Student: What surface does this binder cover, and what is it like?

Tutor: It covers several strands and nearby loops of an IrrE N-terminal-like domain-containing protein from Sphingobacteriaceae, a surface mixing hydrophobic, polar and charged residues. Every structure and outcome here is computed, with no experimental confirmation.

Student: The target sequence is: MITRNHSRSIQFIKKQVDEILQGMKLSSLPVKIEDVAKKTGLTVSPFDFEDDISGVLVIQDGKGVIGYNQSESRVRRRFTIAHELGHFVLHRELSSMFMDKGFSAIFRSANSGLSEETQILEREANTFAAYILMPDRLLKEAIDNIDFDLGSEDEIKNLAKIFDVSSQAMYYRILNSGLLKF

The starting minibinder, 63 residues long, is: GIDDIIEVLEMIIADTQRKLDRALRMGRSAAIRAEIRSLRDMLRQEKGLLARGLAQRARLRAQ

A model of the two together, with the target as the first chain:
Amino acid sequence: MITRNHSRSIQFIKKQVDEILQGMKLSSLPVKIEDVAKKTGLTVSPFDFEDDISGVLVIQDGKGVIGYNQSESRVRRRFTIAHELGHFVLHRELSSMFMDKGFSAIFRSANSGLSEETQILEREANTFAAYILMPDRLLKEAIDNIDFDLGSEDEIKNLAKIFDVSSQAMYYRILNSGLLKF
Amino acid sequence: GIDDIIEVLEMIIADTQRKLDRALRMGRSAAIRAEIRSLRDMLRQEKGLLARGLAQRARLRAQ
Repeated sequence: MITRNHSRSIQFIKKQVDEILQGMKLSSLPVKIEDVAKKTGLTVSPFDFEDDISGVLVIQDGKGVIGYNQSESRVRRRFTIAHELGHFVLHRELSSMFMDKGFSAIFRSANSGLSEETQILEREANTFAAYILMPDRLLKEAIDNIDFDLGSEDEIKNLAKIFDVSSQAMYYRILNSGLLKF
Repeated sequence: GIDDIIEVLEMIIADTQRKLDRALRMGRSAAIRAEIRSLRDMLRQEKGLLARGLAQRARLRAQ
């Protein structure tokens, strides 16, 4: 039994994402995240959750199912599915079930009620989701074709639309990427 | 679909129940008591999700 008190490296998570996407010969945007999840052997299904629950991953005996909150918007559902796929790829040995609250909690400091171990797992799944929805190669290509300005809401919104993610997710993805040089 | 998530939840519940039954037969150390509390919380959550899944399936079949 392994108790982890530190995050996996971003490079390790990127490598896992890259292996999945290479196997699919991914060439177009937006990333079809349900198809990606199905390629890994998961089933994806809408589910009638209580308020504030965004999704679940349930795993037993090699079978995995992602349930997403059917009342969420398209971009929120896509991030939820990517996040649960992250748990499957990175964390499936640690629990048979991962149940997650809404997308906006990912970008707040409101994780203080979670154990340190759980906070690490959630950050890893968020990192995975960001990278698989906004892969480095495709993001770099999109940014290199323009004189990108991180301070421009319109430029961030335009990229977010191409990748079919929220503007907030795109903002943090670029901020954390190292793709911008000063 | 919904049948897949119900099937997996039923398997998870059975496994969580087995772990709880085993823990209840062990000693009363602080570690075992914490494990029992954790397993009971897990089982409550899993059964709650199953109940919601069953209700959803019933609604879909009535359409």

Is the first step, R52Q in the binder's second helix, likely to hurt the interaction?

Tutor: R52 lies against target F47, F49 and E50, hydrogen bonds to the backbone of D48 and F49, and forms a salt bridge with D48. The mutation is predicted to help, so it enters the current lead. Q52 touches F47 and E50 and hydrogen bonds to the E50 backbone. A shorter polar side chain may fit this loop more comfortably.

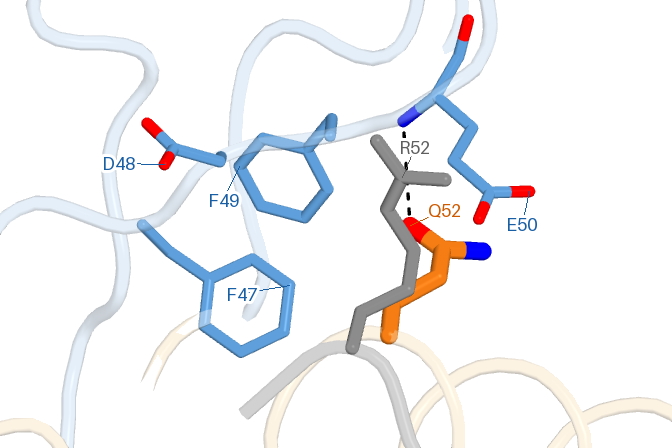
R52Q beside target F47, D48, F49 and E50, with the old side chain gray, the new one orange and target residues blue. The close-ups each come from a single predicted structure, whose polar contacts are dashed; the text counts only contacts that most of the models share.

Student: Does I5V, in the first helix, improve or worsen binding?

Tutor: I5 rests on target F47 and V65. The mutation greatly worsens predicted binding. Valine keeps only V65, and although binder V8 gains that contact too, others disappear, including the salt bridge from binder E7 to target K63. Valine is probably too short to span this hydrophobic patch.

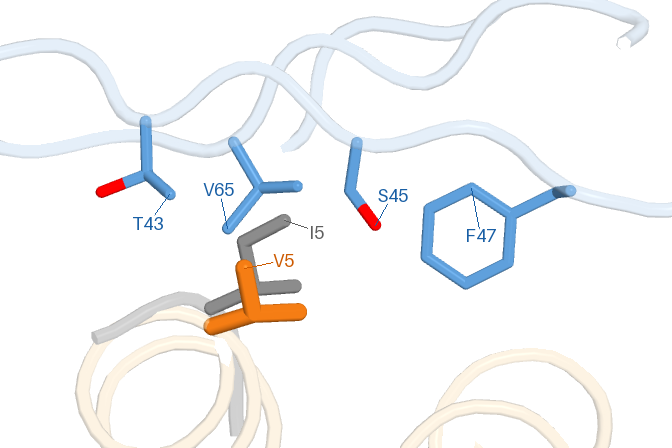
I5V near target T43, S45, F47 and V65, with the old binder laid onto the new pose.

Student: True or false: M11E would outperform the current lead.

Tutor: M11, in the first helix, contacts target Q60 and D61. False, it is predicted to underperform. Glutamate still meets Q60 but puts a negative charge near D61, so repulsion is a plausible cause. Binder E7 also loses its salt bridge.

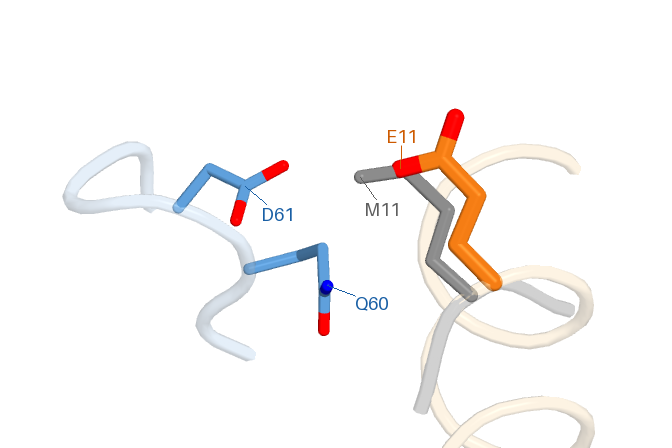
M11E with target Q60 and D61.

Student: How does Q52I change affinity?

Tutor: Q52 has its contacts with target F47 and E50, including the backbone hydrogen bond. Predicted affinity falls sharply. Isoleucine touches target F47 and D48, but its side chain cannot hydrogen bond. Both arginine and glutamine bond to this loop's backbone, which suggests that ability matters here.

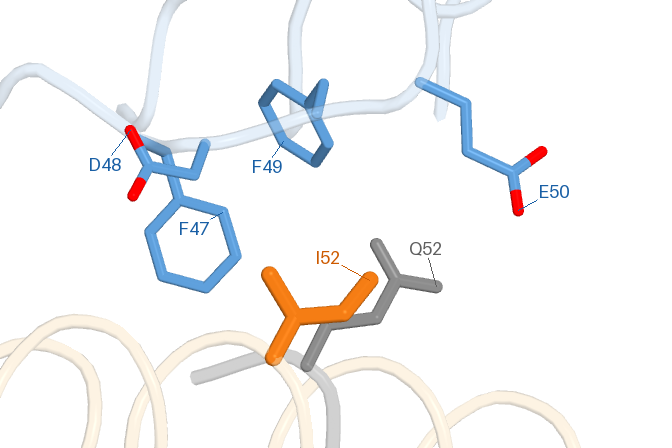
Q52I with target F47, D48, F49 and E50.

Student: Is I12V likely to hurt the interaction?

Tutor: I12, in the first helix, sits against target V58, I59, Q60 and S96. No, the modelled interaction stays about the same, and the current lead keeps isoleucine. Valine gives up I59, while binder I5, V8 and D15 pick up contacts that may compensate.

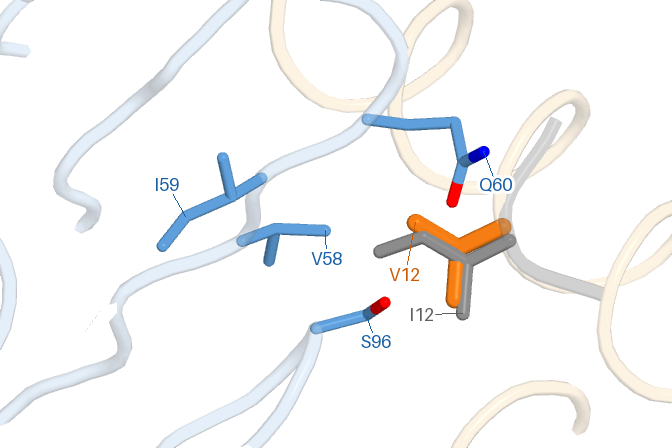
I12V with target V58, I59, Q60 and S96.

Student: Does the next step, I5F, improve or worsen binding?

Tutor: It again replaces the isoleucine on target F47 and V65, and predicted binding worsens. Phenylalanine keeps both and adds V58, but binder L9 loses V58, and binder L49 and Q52 lose F47. The rigid ring seems to win its contact at its neighbors' expense.

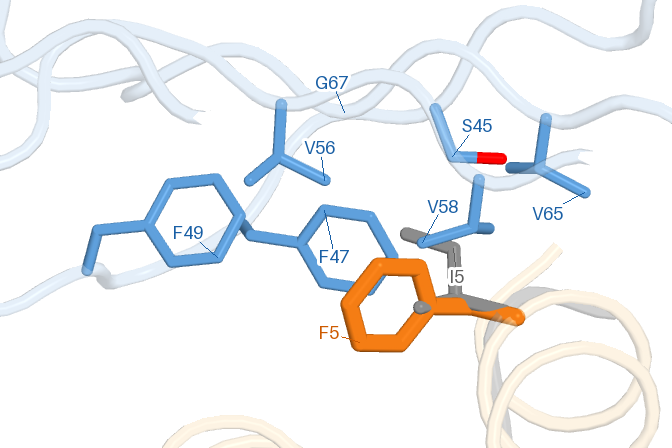
I5F among target residues including F47, V56, V58 and V65.

Student: True or false: L9F would beat the current lead.

Tutor: L9, in the first helix, leans on target V58. False, it is predicted to do far worse. The variant cannot be placed reliably on the target, so there are no new contacts to interpret. Crowding by the ring is only a guess.

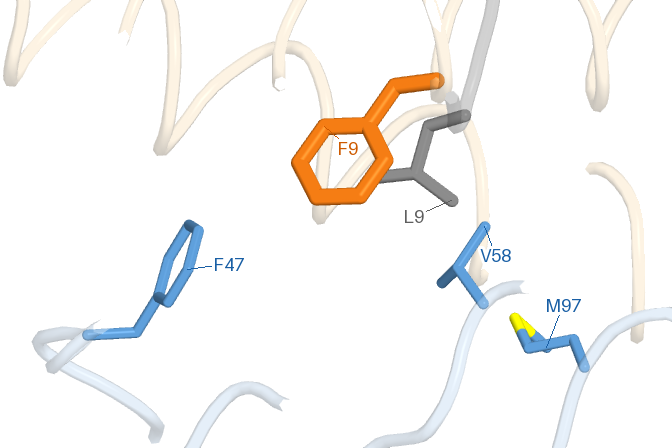
L9F with target F47, V58 and M97.

Student: What does D15I do to affinity?

Tutor: D15, further along that helix, just grazes target Q60. The mutation lowers computed affinity a great deal. Isoleucine settles against Q60, while binder I12 loses Q60 and binder M11 loses target D61. A branched hydrophobic residue may unsettle its neighbors, though these contacts hardly explain so large a drop.

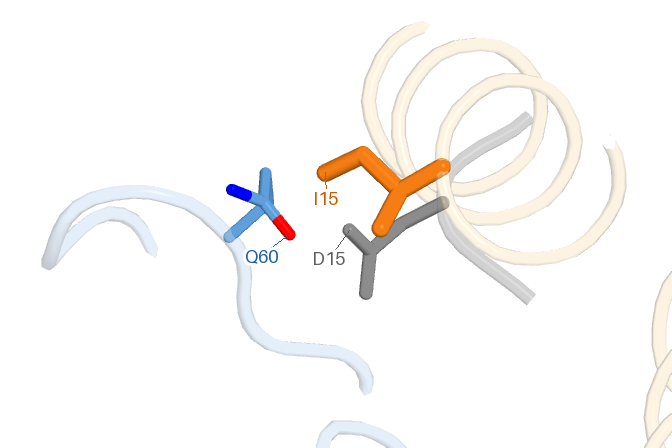
D15I with target Q60.

Student: Would V8R hurt the interaction?

Tutor: V8, in the first helix, nestles against target V58 and I59. Yes, it is expected to hurt badly. Arginine reaches target V58, K63 and V65, but binder E7 loses its salt bridge, and binder M11 and I12 lose contacts too. A long, positive side chain probably fits poorly on hydrophobic strands beside a lysine.

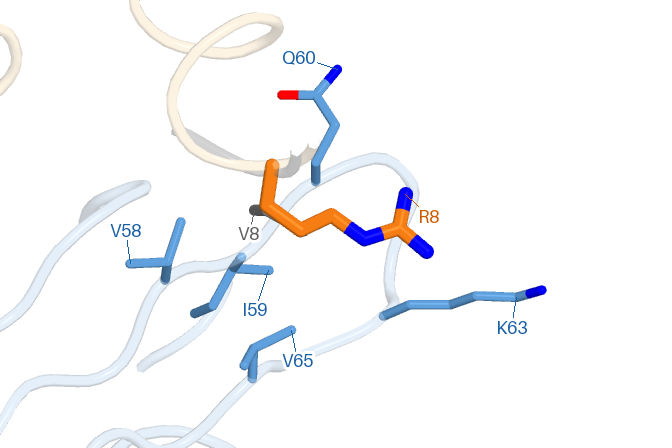
V8R with target V58, I59, Q60, K63 and V65.

Student: Is binding better or worse with Q56H?

Tutor: Q56, in the second helix, touches target F47 and D48 and hydrogen bonds to the D48 backbone. The prediction looks neutral, so glutamine stays. Histidine makes the same contacts, hydrogen bond included, which likely explains the tie.

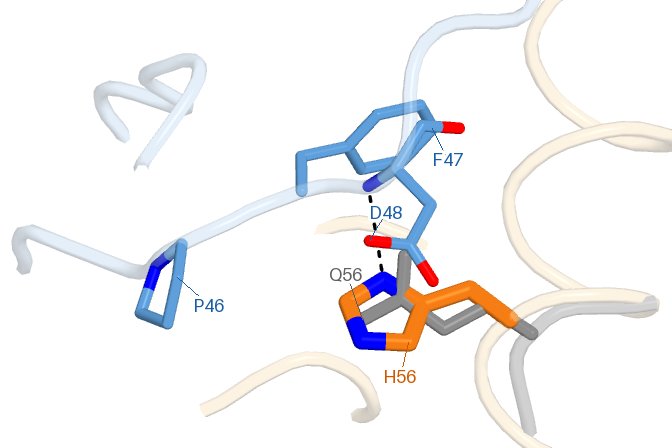
Q56H with target P46, F47 and D48.

Student: True or false: I12W would outperform the current lead.

Tutor: I12 occupies the spot formed by target V58, I59, Q60 and S96. False, predicted binding is much poorer, and no trustworthy arrangement of the complex emerges. Since valine is tolerated, the site may accept a smaller residue yet lack room for tryptophan.

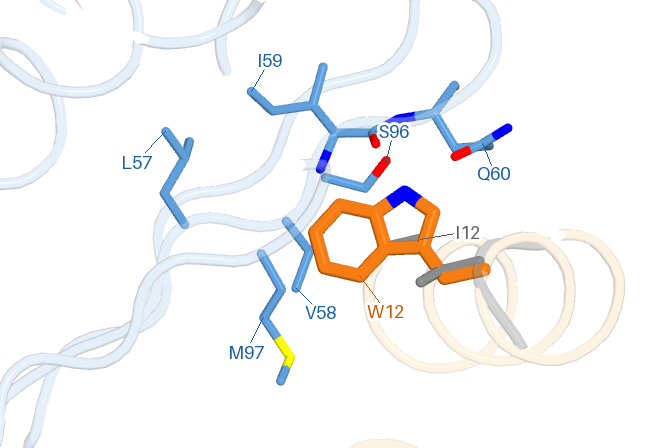
I12W laid onto the earlier design's pose, near target residues including V58, I59, Q60 and S96.

Student: How do I5M and A55R together change affinity?

Tutor: I5 contacts target F47 and V65, while A55, in the second helix, has no consistent partner. The pair raises predicted affinity, and both join the current lead. M5 spans target F47, V56, V58 and V65, and R55 forms a salt bridge with target E50. Flexible methionine may offer the reach valine lacks without phenylalanine's rigid bulk. Neither mutation appears alone, though, so the credit cannot be divided.

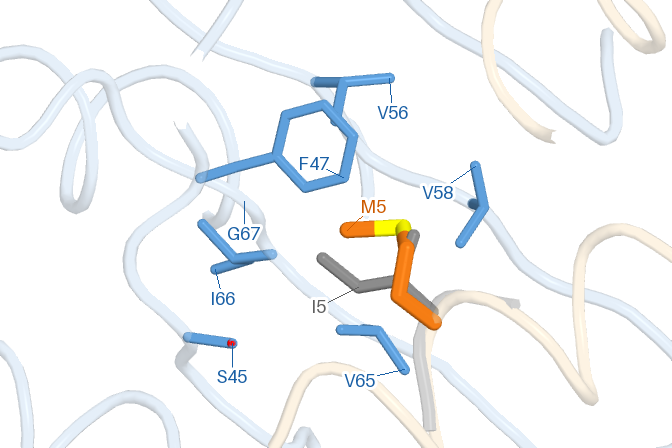
I5M among target residues including F47, V56, V58 and V65.

Student: Is D15E likely to do any harm?

Tutor: D15 still only brushes target Q60. No, the predicted interaction is about the same, and aspartate stays. Glutamate also just skims Q60, so keeping the charge at this marginal contact probably disturbs little.

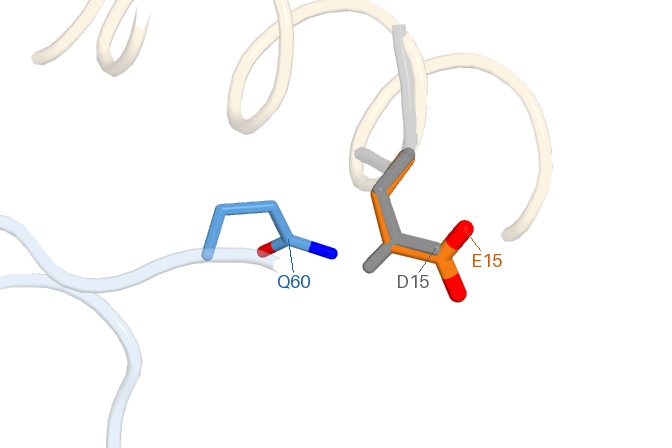
D15E with target Q60.

Student: Does E46A improve or worsen binding?

Tutor: E46, in the second helix, lies against target M97. The mutation improves predicted binding and is carried forward. Alanine itself scarcely reaches M97, but binder M42 and Q45 now rest on it. Removing a charged side chain may let the helix settle against this hydrophobic residue.

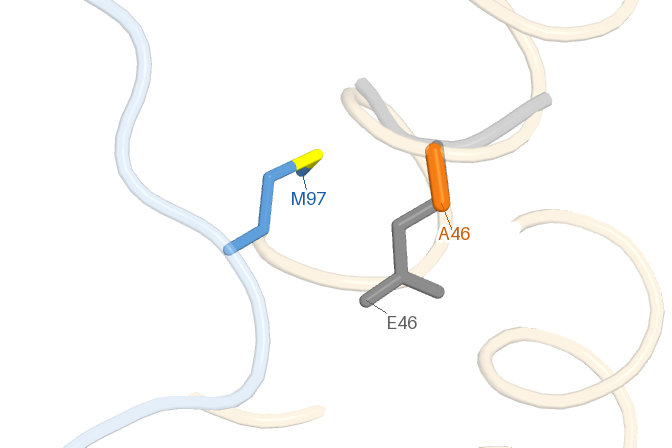
E46A with target M97.

Student: True or false: with A46 in place, D15E would outperform the current lead.

Tutor: D15 now makes fuller contact with target Q60. False, the two are predicted to tie, so aspartate remains. Glutamate makes the same contact, and its extra length apparently adds nothing.

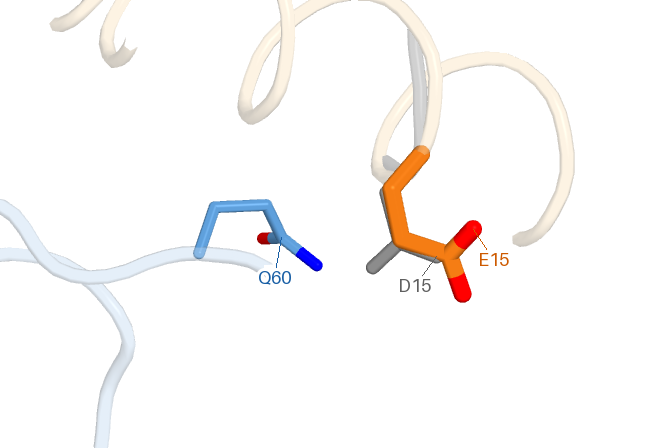
D15E with target Q60.

Student: Which design comes out best overall?

Tutor: The one carrying I5M, E46A, R52Q and A55R. Its predicted binding is far better than the starting design's, and its interface is modelled with confidence. Its sequence is: GIDDMIEVLEMIIADTQRKLDRALRMGRSAAIRAEIRSLRDMLRQAKGLLAQGLRQRARLRAQ

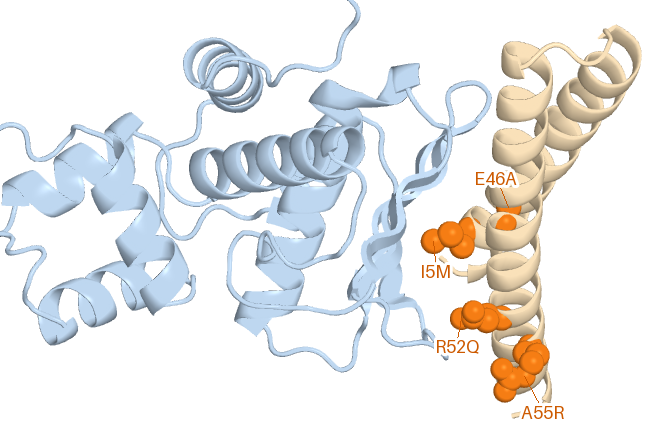
The final complex, with the target pale blue, the binder pale orange and side chains that differ from the start as orange spheres.

Student: So what does this target want from a binder?

Tutor: The predictions favor well-fitted hydrophobic side chains over target F47, V56, V58 and V65. In the binder, that means methionine at 5, seen only alongside R55, with valine at 8, leucine at 9 and isoleucine or valine at 12. Binder L49 also covers this patch but is never varied. Near target M97, alanine at 46 is preferred to glutamate.

Along the target loop from D48 to E50, they favor hydrogen bonds to the backbone, from glutamine at 52 and glutamine or histidine at 56. Salt bridges join binder E7, R55 and R59 to target K63, E50 and D48 respectively, though no step isolates their value.

They argue against valine or phenylalanine at 5, arginine at 8, bulky rings at 9 or 12, a negative charge at 11 beside target D61, and isoleucine in place of the polar residues at 15 or 52. A new contact tends not to pay when neighboring residues lose theirs.